Antibody variants against a Eubacteriales regulatory protein

Target, a regulatory protein from Eubacteriales: MYMKLIDVGFGNSVSADRIVAIVTTDSLPIRRMIQDAKDTGRAIDVTCGKKTLAVLITDSDHLILSADDVESIKSKLTDN

Starting antibody Fv, numbered sequentially along each chain: VH: QVQLQQWGAGLLKPSETLSLTCAVYGGSVSDSDWSWIRQPPGKGLEWIGEIELGEIKLYNPSLKSRVTMSVDTSKNQFSLKVSSVTAADTAVYFCARVVDRYNYFDVWGKGTTVTVSS VL: QSVLTQPPSASGTPGQRVSISCSGSSSNLRRADVWWYQQLPGTAPKLLIFKNNKRPSGVPDRFSGSKSGTSASLAISGLRSEDEADYYCAAYKSNDGPPVFGTGTKVTVL

Structure prediction before any mutation:
């Protein structure tokens, strides 16, 4: 059995099956969600110091902060 | 075009609280990200913190215990307080707008010189 | 305390090229983008270069930036007397940390 992994930058990968949503950081509700995740240890920062362009919301209620933009990550999920 | 005007007390004694205000013209304090940055005499710049979209506050960890930022949307202003000041807090303090997409400061206030006396 | 190290001064005559280096003590600079600010005497800093080598509107093309490994550079070609200022690099070490500014370089036009 194979798990599809997608690249989220800098050699980091996430299981495609565990992603609930992919969002930008342009709105206040998302920025509140990011801050709450950081305060509670649920934020996984894989940006390596670059600007966060996408947030991947996982089914374990962790947020993955990626420096790849939303469109780049979406294209990896929809590849066949 | 956004312009920033800042003011506050310039001379403080040790242990007092520094209070600075920045007024936003040509835009809304709730529609952008804003920052306070300071520059000690003859030294480089130090980021103090950022207020995002009028609500979310991020602080430099080295200063977080003494720093409070606030927003007054009715006056279109944001403010900085630094408690328990010492000579190390002597600096020029700037307010600035953050361009979130590229993470840089594009509009700056003229600066407020703060001196903490002995 | 992370710091971006710059030479304290640089100088040139009008028309010459001046380069300013910016280097970090951290491996994170290798992957980080670098910004450059110009600060004329008695004024607030002004953005000069963002994301290593991009110029905002209104910045002359004689200002250029580059980055290689853990070092970044600002170059001023065709040096003019109005370029006499302090120059600061900046970078972010992590997404949730403060921006780190360089130690600053005073450029003198001889």

All structures and binding outcomes here are computational predictions, and none has been measured.

1. What does light-chain S94Y/D96Y do, given that S94 only grazes target G49 while D96 rests against target K38, near the like charge of target D45? The variant ranks worse, so the starting design remains the template. No reliable pose emerges. Two large rings may crowd this CDR-L3 loop, but neither edit can be singled out.

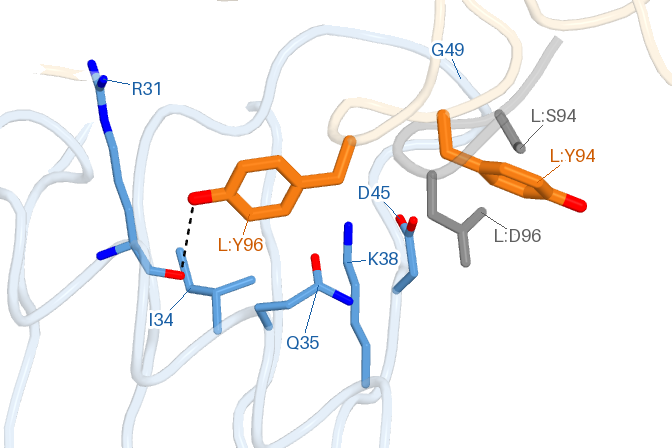
Light-chain S94Y/D96Y near target K38, D45 and G49, with old side chains in gray, new ones in orange and target residues in blue. Throughout, dashed lines are the polar contacts of just the one model drawn; the text counts only contacts that most of the models share.

2. Light-chain N95 hydrogen-bonds to target T52, and its neighbour D96 lies against target K38, so how does N95V/D96N fare? It is expected to be a weaker binder and is set aside. Its placement is uncertain, though valine cannot make a side-chain hydrogen bond and asparagine removes a negative charge beside a lysine, either of which could matter.

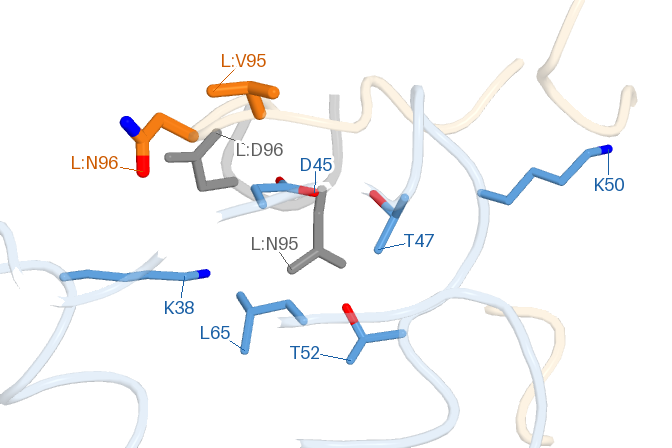
Light-chain N95V/D96N laid onto the template's pose, near target K38, D45 and T52.

3. What follows from heavy-chain L58K with light-chain R31Y, where the leucine skims target Q35 and the arginine contacts target F10 and C48 and makes a backbone hydrogen bond to target K50? The pair is predicted to be advantageous and becomes the template. Light-chain Y31 keeps the F10 contact and the backbone bond, while heavy-chain K58 sits near the like charge of target K38. Target K51 gains a backbone hydrogen bond from heavy-chain D100 and loses touch with heavy-chain N103. These mixed changes do not clearly explain the gain.

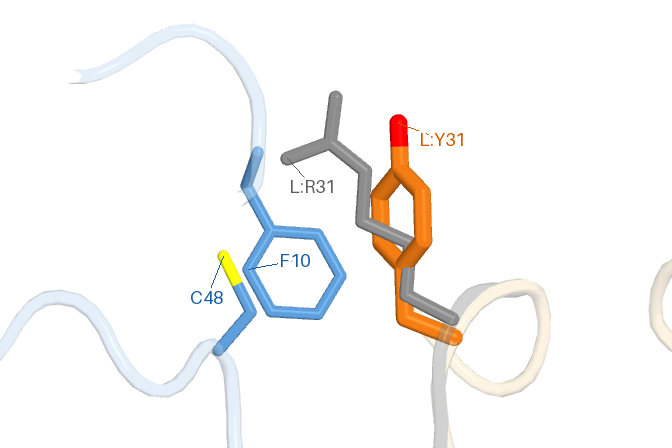
Light-chain R31Y beside target F10 and C48.

4. Does light-chain S94T matter, when the serine hardly reaches target G49? The edit is predicted to be tolerated, ranking about level with the template, which is kept. Threonine is just as marginal to the interface, which may be why its extra methyl group counts for little, although heavy-chain D100 loses its backbone bond to target K51.

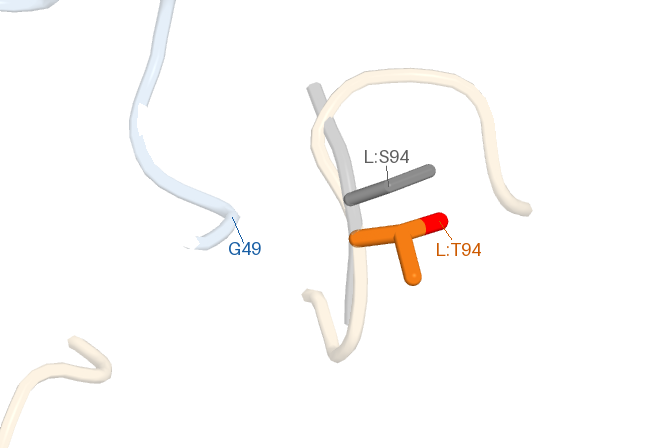
Light-chain S94T beside target G49.

5. What happens with heavy-chain D100F and light-chain N95E? The aspartate, in CDR-H3, forms salt bridges with target R31 and K51 but lies near acidic target D26, while the asparagine touches target K51 and hydrogen-bonds to target D45, T47 and T52. Together the edits are predicted to strengthen binding, and both enter the template. Heavy-chain F100 lies against target R31 and K51. Light-chain E95, though close to target D45, forms a salt bridge with target K38 and hydrogen bonds with target G49, K51 and T52. Heavy-chain R101 and N103 also pick up contacts. Either the ring packing or the new polar network could account for the gain.

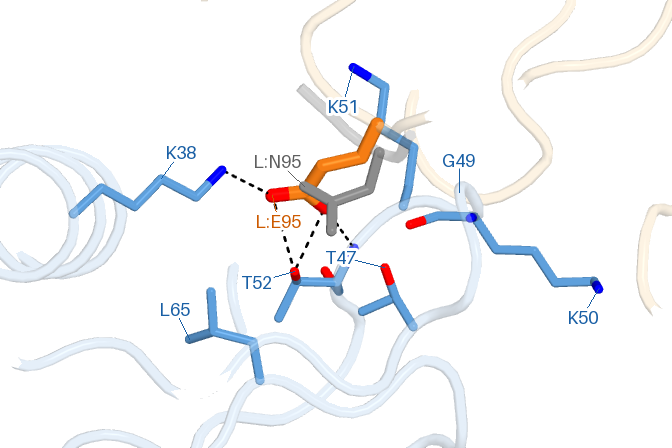
Light-chain N95E among target K38, G49, K51 and T52.

6. Heavy-chain L53, in CDR-H2, nestles against target S27, L28 and R31, so what is the effect of L53E? The variant ranks far worse and is dropped. It has no dependable pose, but a likely reason is that this spot needs nonpolar packing, which a carboxylate supplies poorly even with an arginine nearby.

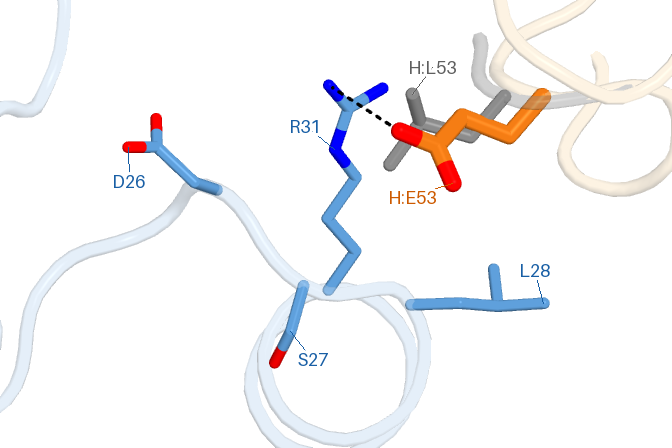
Heavy-chain L53E near target D26, S27, L28 and R31.

7. How does heavy-chain E55I fare, replacing a glutamate that touches target L28 and pairs with target R32? It is predicted to weaken binding, and the template stands. Isoleucine keeps the L28 contact but cannot form the salt bridge, which suggests that the charge is useful here. Heavy-chain R101 also loses its contact with target L53.

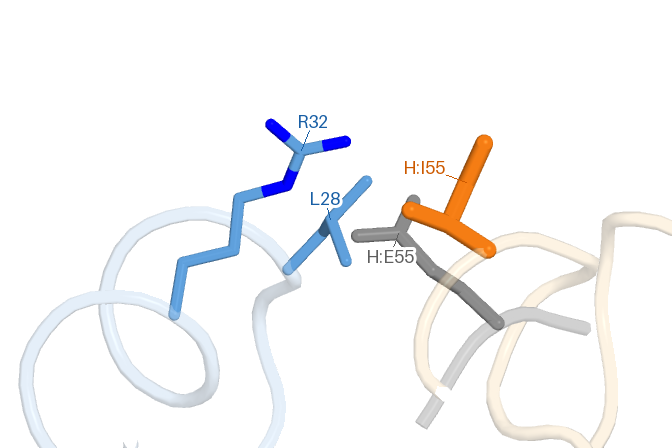
Heavy-chain E55I beside target L28 and R32.

8. What about heavy-chain L53P/F100E, which changes the leucine lying against target S27, L28 and R31 and the ring lying against target R31 and K51? This pair is predicted to be severely damaging and is not kept. The complex cannot be placed with confidence. Proline may distort CDR-H2 and glutamate gives up aromatic packing, but their shares are unknown.

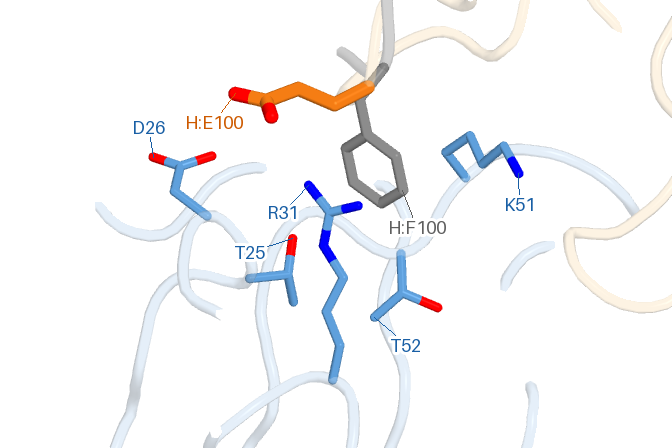
Heavy-chain F100E laid onto the template's pose, near target D26, R31 and K51.

9. With heavy-chain F100 resting on target R31 and K51, and heavy-chain N103 also on K51, what does F100Q/N103E do? The variant ranks worse, leaving the template unchanged. Both new residues keep those partners, but E103 forms no salt bridge. Heavy-chain R101 loses target L53, and light-chain E95 loses its bond to the backbone of target T52. Glutamine may pack less well than a ring, though this variant does not isolate it.

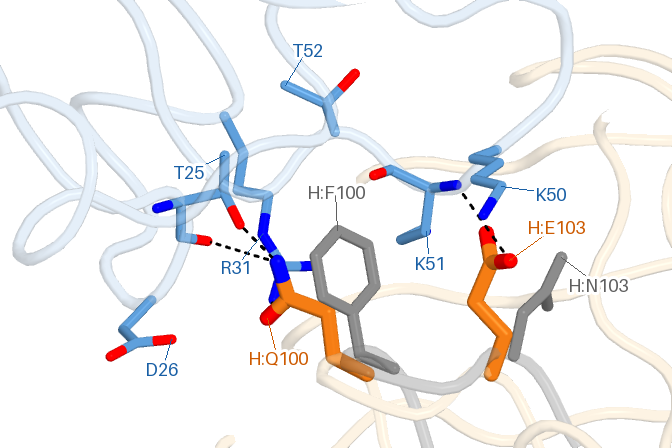
Heavy-chain F100Q/N103E near target R31 and K51.

10. Heavy-chain I56 fits against L28, R31, R32 and Q35 on a target helix, so how is I56Y received? The variant is expected to be a much weaker binder, and isoleucine stays. Tyrosine hydrogen-bonds to target R32 and still touches Q35, but loses L28 and R31, and the salt bridge from light-chain E95 to target K38 also goes. The ring is probably too bulky to sit where isoleucine does.

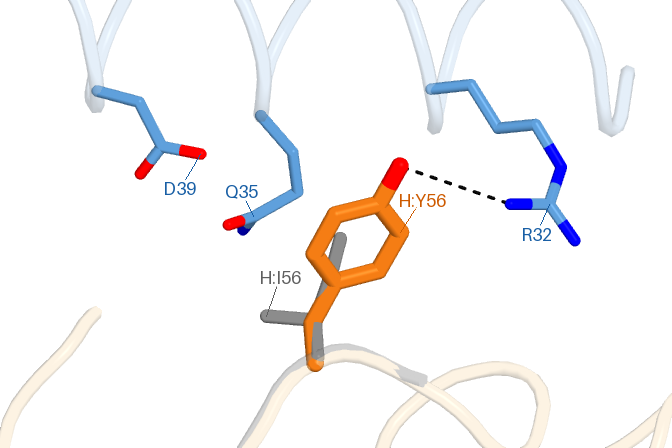
Heavy-chain I56Y near target R32, Q35 and D39, with the template laid onto the variant's pose.

11. What comes of light-chain Y92R/E95D, where Y92 just brushes target G49 and E95 links target K38, G49, K51 and T52? The predicted effect is about neutral, so the template is retained. R92 remains peripheral. D95 loses the backbone bonds with target G49 and K51 but keeps the K38 salt bridge and the T52 hydrogen bonds, and it no longer sits close to target D45. A shorter acid seems able to do much the same job.

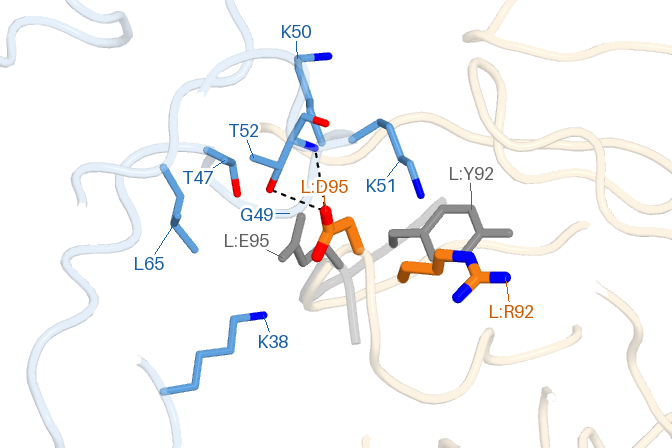
Light-chain Y92R/E95D near target K38, G49, K51 and T52.

12. How does heavy-chain L53V/E55V compare, when L53 covers target S27, L28 and R31, and E55 touches target L28 and bridges to R32? It ranks far worse than the template and is discarded. No trustworthy pose is available. Valine is nonpolar but may be too short at position 53, and at position 55 it cannot pair with an arginine.

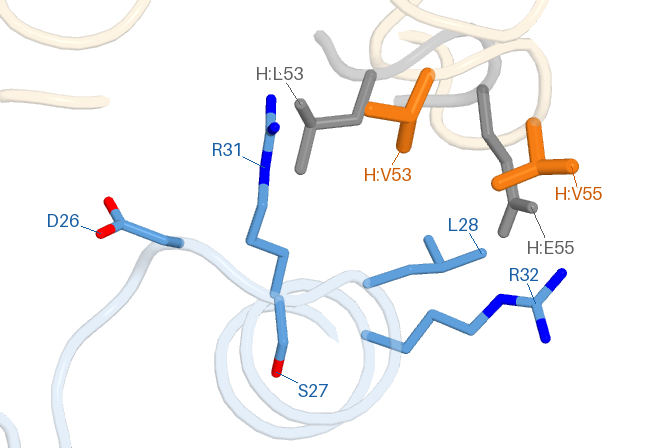
Heavy-chain L53V/E55V near target S27, L28, R31 and R32.

13. Target K51 forms a salt bridge with heavy-chain E50 and touches heavy-chain N103, so what does E50W/N103E bring? The edits are predicted to weaken binding greatly, and neither is carried forward. W50 makes no lasting target contact, while E103 now pairs with the lysine. The new bridge apparently fails to replace the old one, or the bulky tryptophan may disturb neighbouring loops.

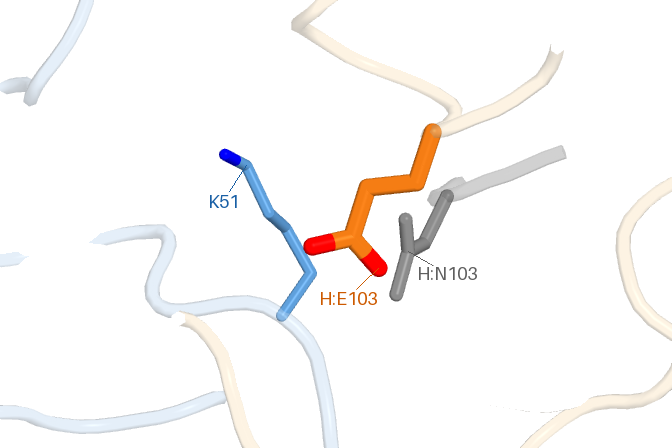
Heavy-chain N103E beside target K51.

14. What is the result of heavy-chain I56M with light-chain S94D, changing the isoleucine on target L28, R31, R32 and Q35 and the serine at the fringe of target G49? The combination is predicted to be damaging, and the template holds. Methionine keeps those helix contacts except Q35, and aspartate still scarcely meets G49. A flexible side chain may fit the helix less snugly than a branched one, though the added charge could also contribute.

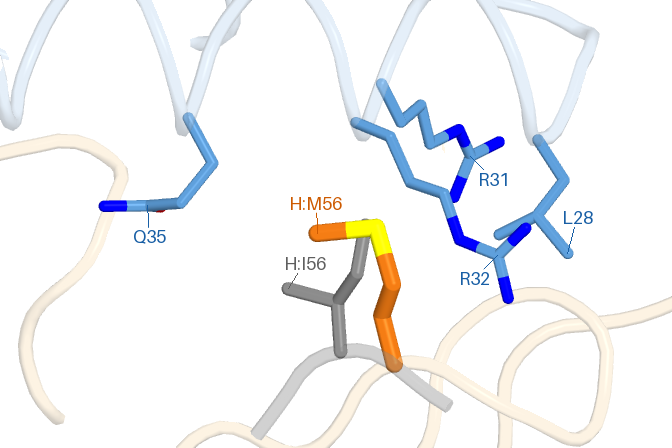
Heavy-chain I56M against target L28, R31, R32 and Q35.

15. What does heavy-chain F100Y change, adding a hydroxyl to the ring that lies on target R31 and K51? The variant is expected to be a much stronger binder and becomes the template. Tyrosine keeps both contacts, extends to target T25, T52 and L53, and hydrogen-bonds to the backbone of T52. The hydroxyl probably anchors the ring, giving a polar bond without sacrificing packing.

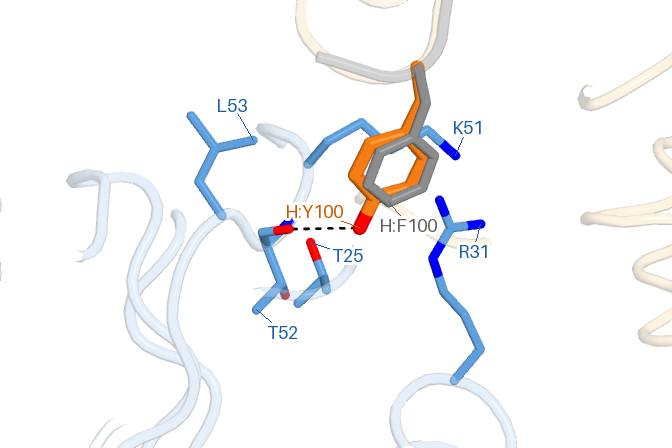
Heavy-chain F100Y among target T25, R31, K51, T52 and L53.

16. How does heavy-chain Y100E do, putting an acid in place of the tyrosine that contacts target T25, R31, K51, T52 and L53? It ranks far worse, so tyrosine stays. Glutamate forms salt bridges with target R31 and K51 and a hydrogen bond with T25, but it gives up T52 and L53 and approaches acidic target D26. Heavy-chain E50 and E52 lose their own bridges to target K51. The new acid may simply compete with them while filling less of the site.

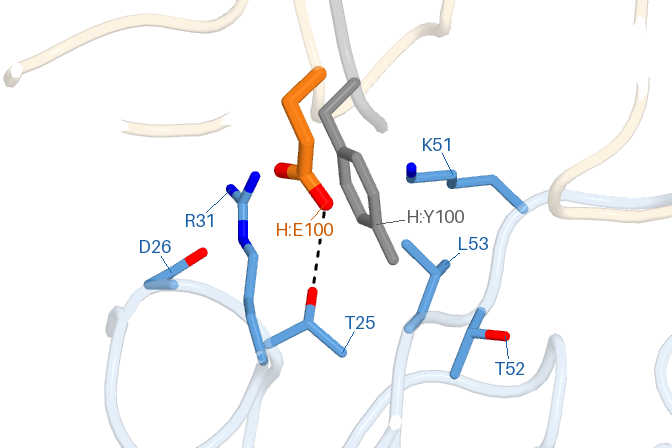
Heavy-chain Y100E near target T25, D26, R31 and K51.

17. What follows from heavy-chain Y100W/N103D, where the tyrosine is packed among target residues and bonded to the backbone of target T52, and the asparagine touches target K51? The pair is predicted to be highly damaging and is not adopted. Tryptophan hydrogen-bonds to target T25 and contacts D26, R31 and K51, but loses T52 and L53. Heavy-chain D103 pairs with target K51 as heavy-chain E50 and E52 let go. Both a poorer ring fit and competition for the lysine are plausible causes.

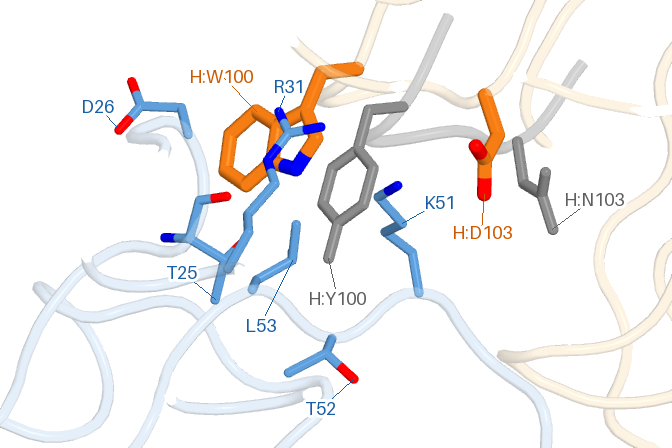
Heavy-chain Y100W/N103D near target T25, D26, R31 and K51.

The best design overall is variant 15, which carries heavy-chain L58K/D100Y and light-chain R31Y/N95E. It ranks far better than the starting design, and its interface is predicted with confidence.

Its sequence is: VH: QVQLQQWGAGLLKPSETLSLTCAVYGGSVSDSDWSWIRQPPGKGLEWIGEIELGEIKKYNPSLKSRVTMSVDTSKNQFSLKVSSVTAADTAVYFCARVVYRYNYFDVWGKGTTVTVSS VL: QSVLTQPPSASGTPGQRVSISCSGSSSNLRYADVWWYQQLPGTAPKLLIFKNNKRPSGVPDRFSGSKSGTSASLAISGLRSEDEADYYCAAYKSEDGPPVFGTGTKVTVL

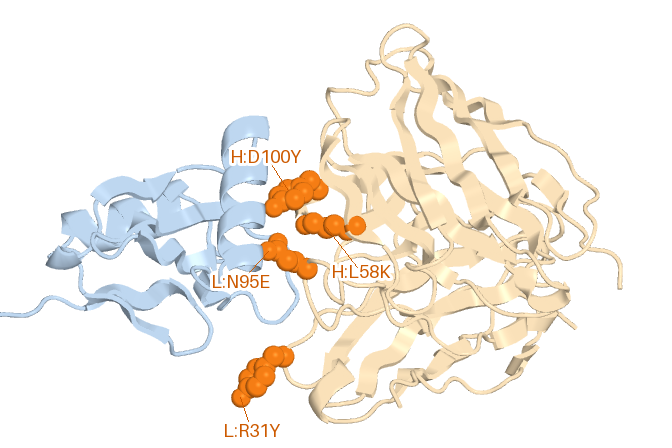
The whole final complex, with the target in pale blue, the binder in pale orange and side chains that differ from the start as orange spheres.

The predictions favor a binder that meets this target's lysines and arginines with well-placed acids around a few closely fitting side chains. The clearest preference is tyrosine at heavy-chain 100, packed against target R31 and K51 and bonded to the backbone of target T52. Along the target helix, heavy-chain L53 and I56 supply aliphatic packing, and heavy-chain E55 pairs with target R32.

In the best model, heavy-chain D33, E50 and E52 engage target R31 and K51 between them, light-chain D33 pairs with target K50, and heavy-chain R101 pairs with target D69. Light-chain E95 and D96 meet target K38, and aspartate also appears acceptable at 95. Heavy-chain K58 and light-chain Y31 are supported only as a pair, while light-chain 92 and 94 contribute little contact.

The predictions argue against glutamate at heavy-chain 53 or 100, tyrosine at heavy-chain 56, and a nonpolar replacement for heavy-chain E55. Paired edits also caution, less directly, against replacing heavy-chain E50 or adding an acid at heavy-chain 103. On this surface, a new salt bridge is not expected to pay off if it displaces good packing or an existing charge pair.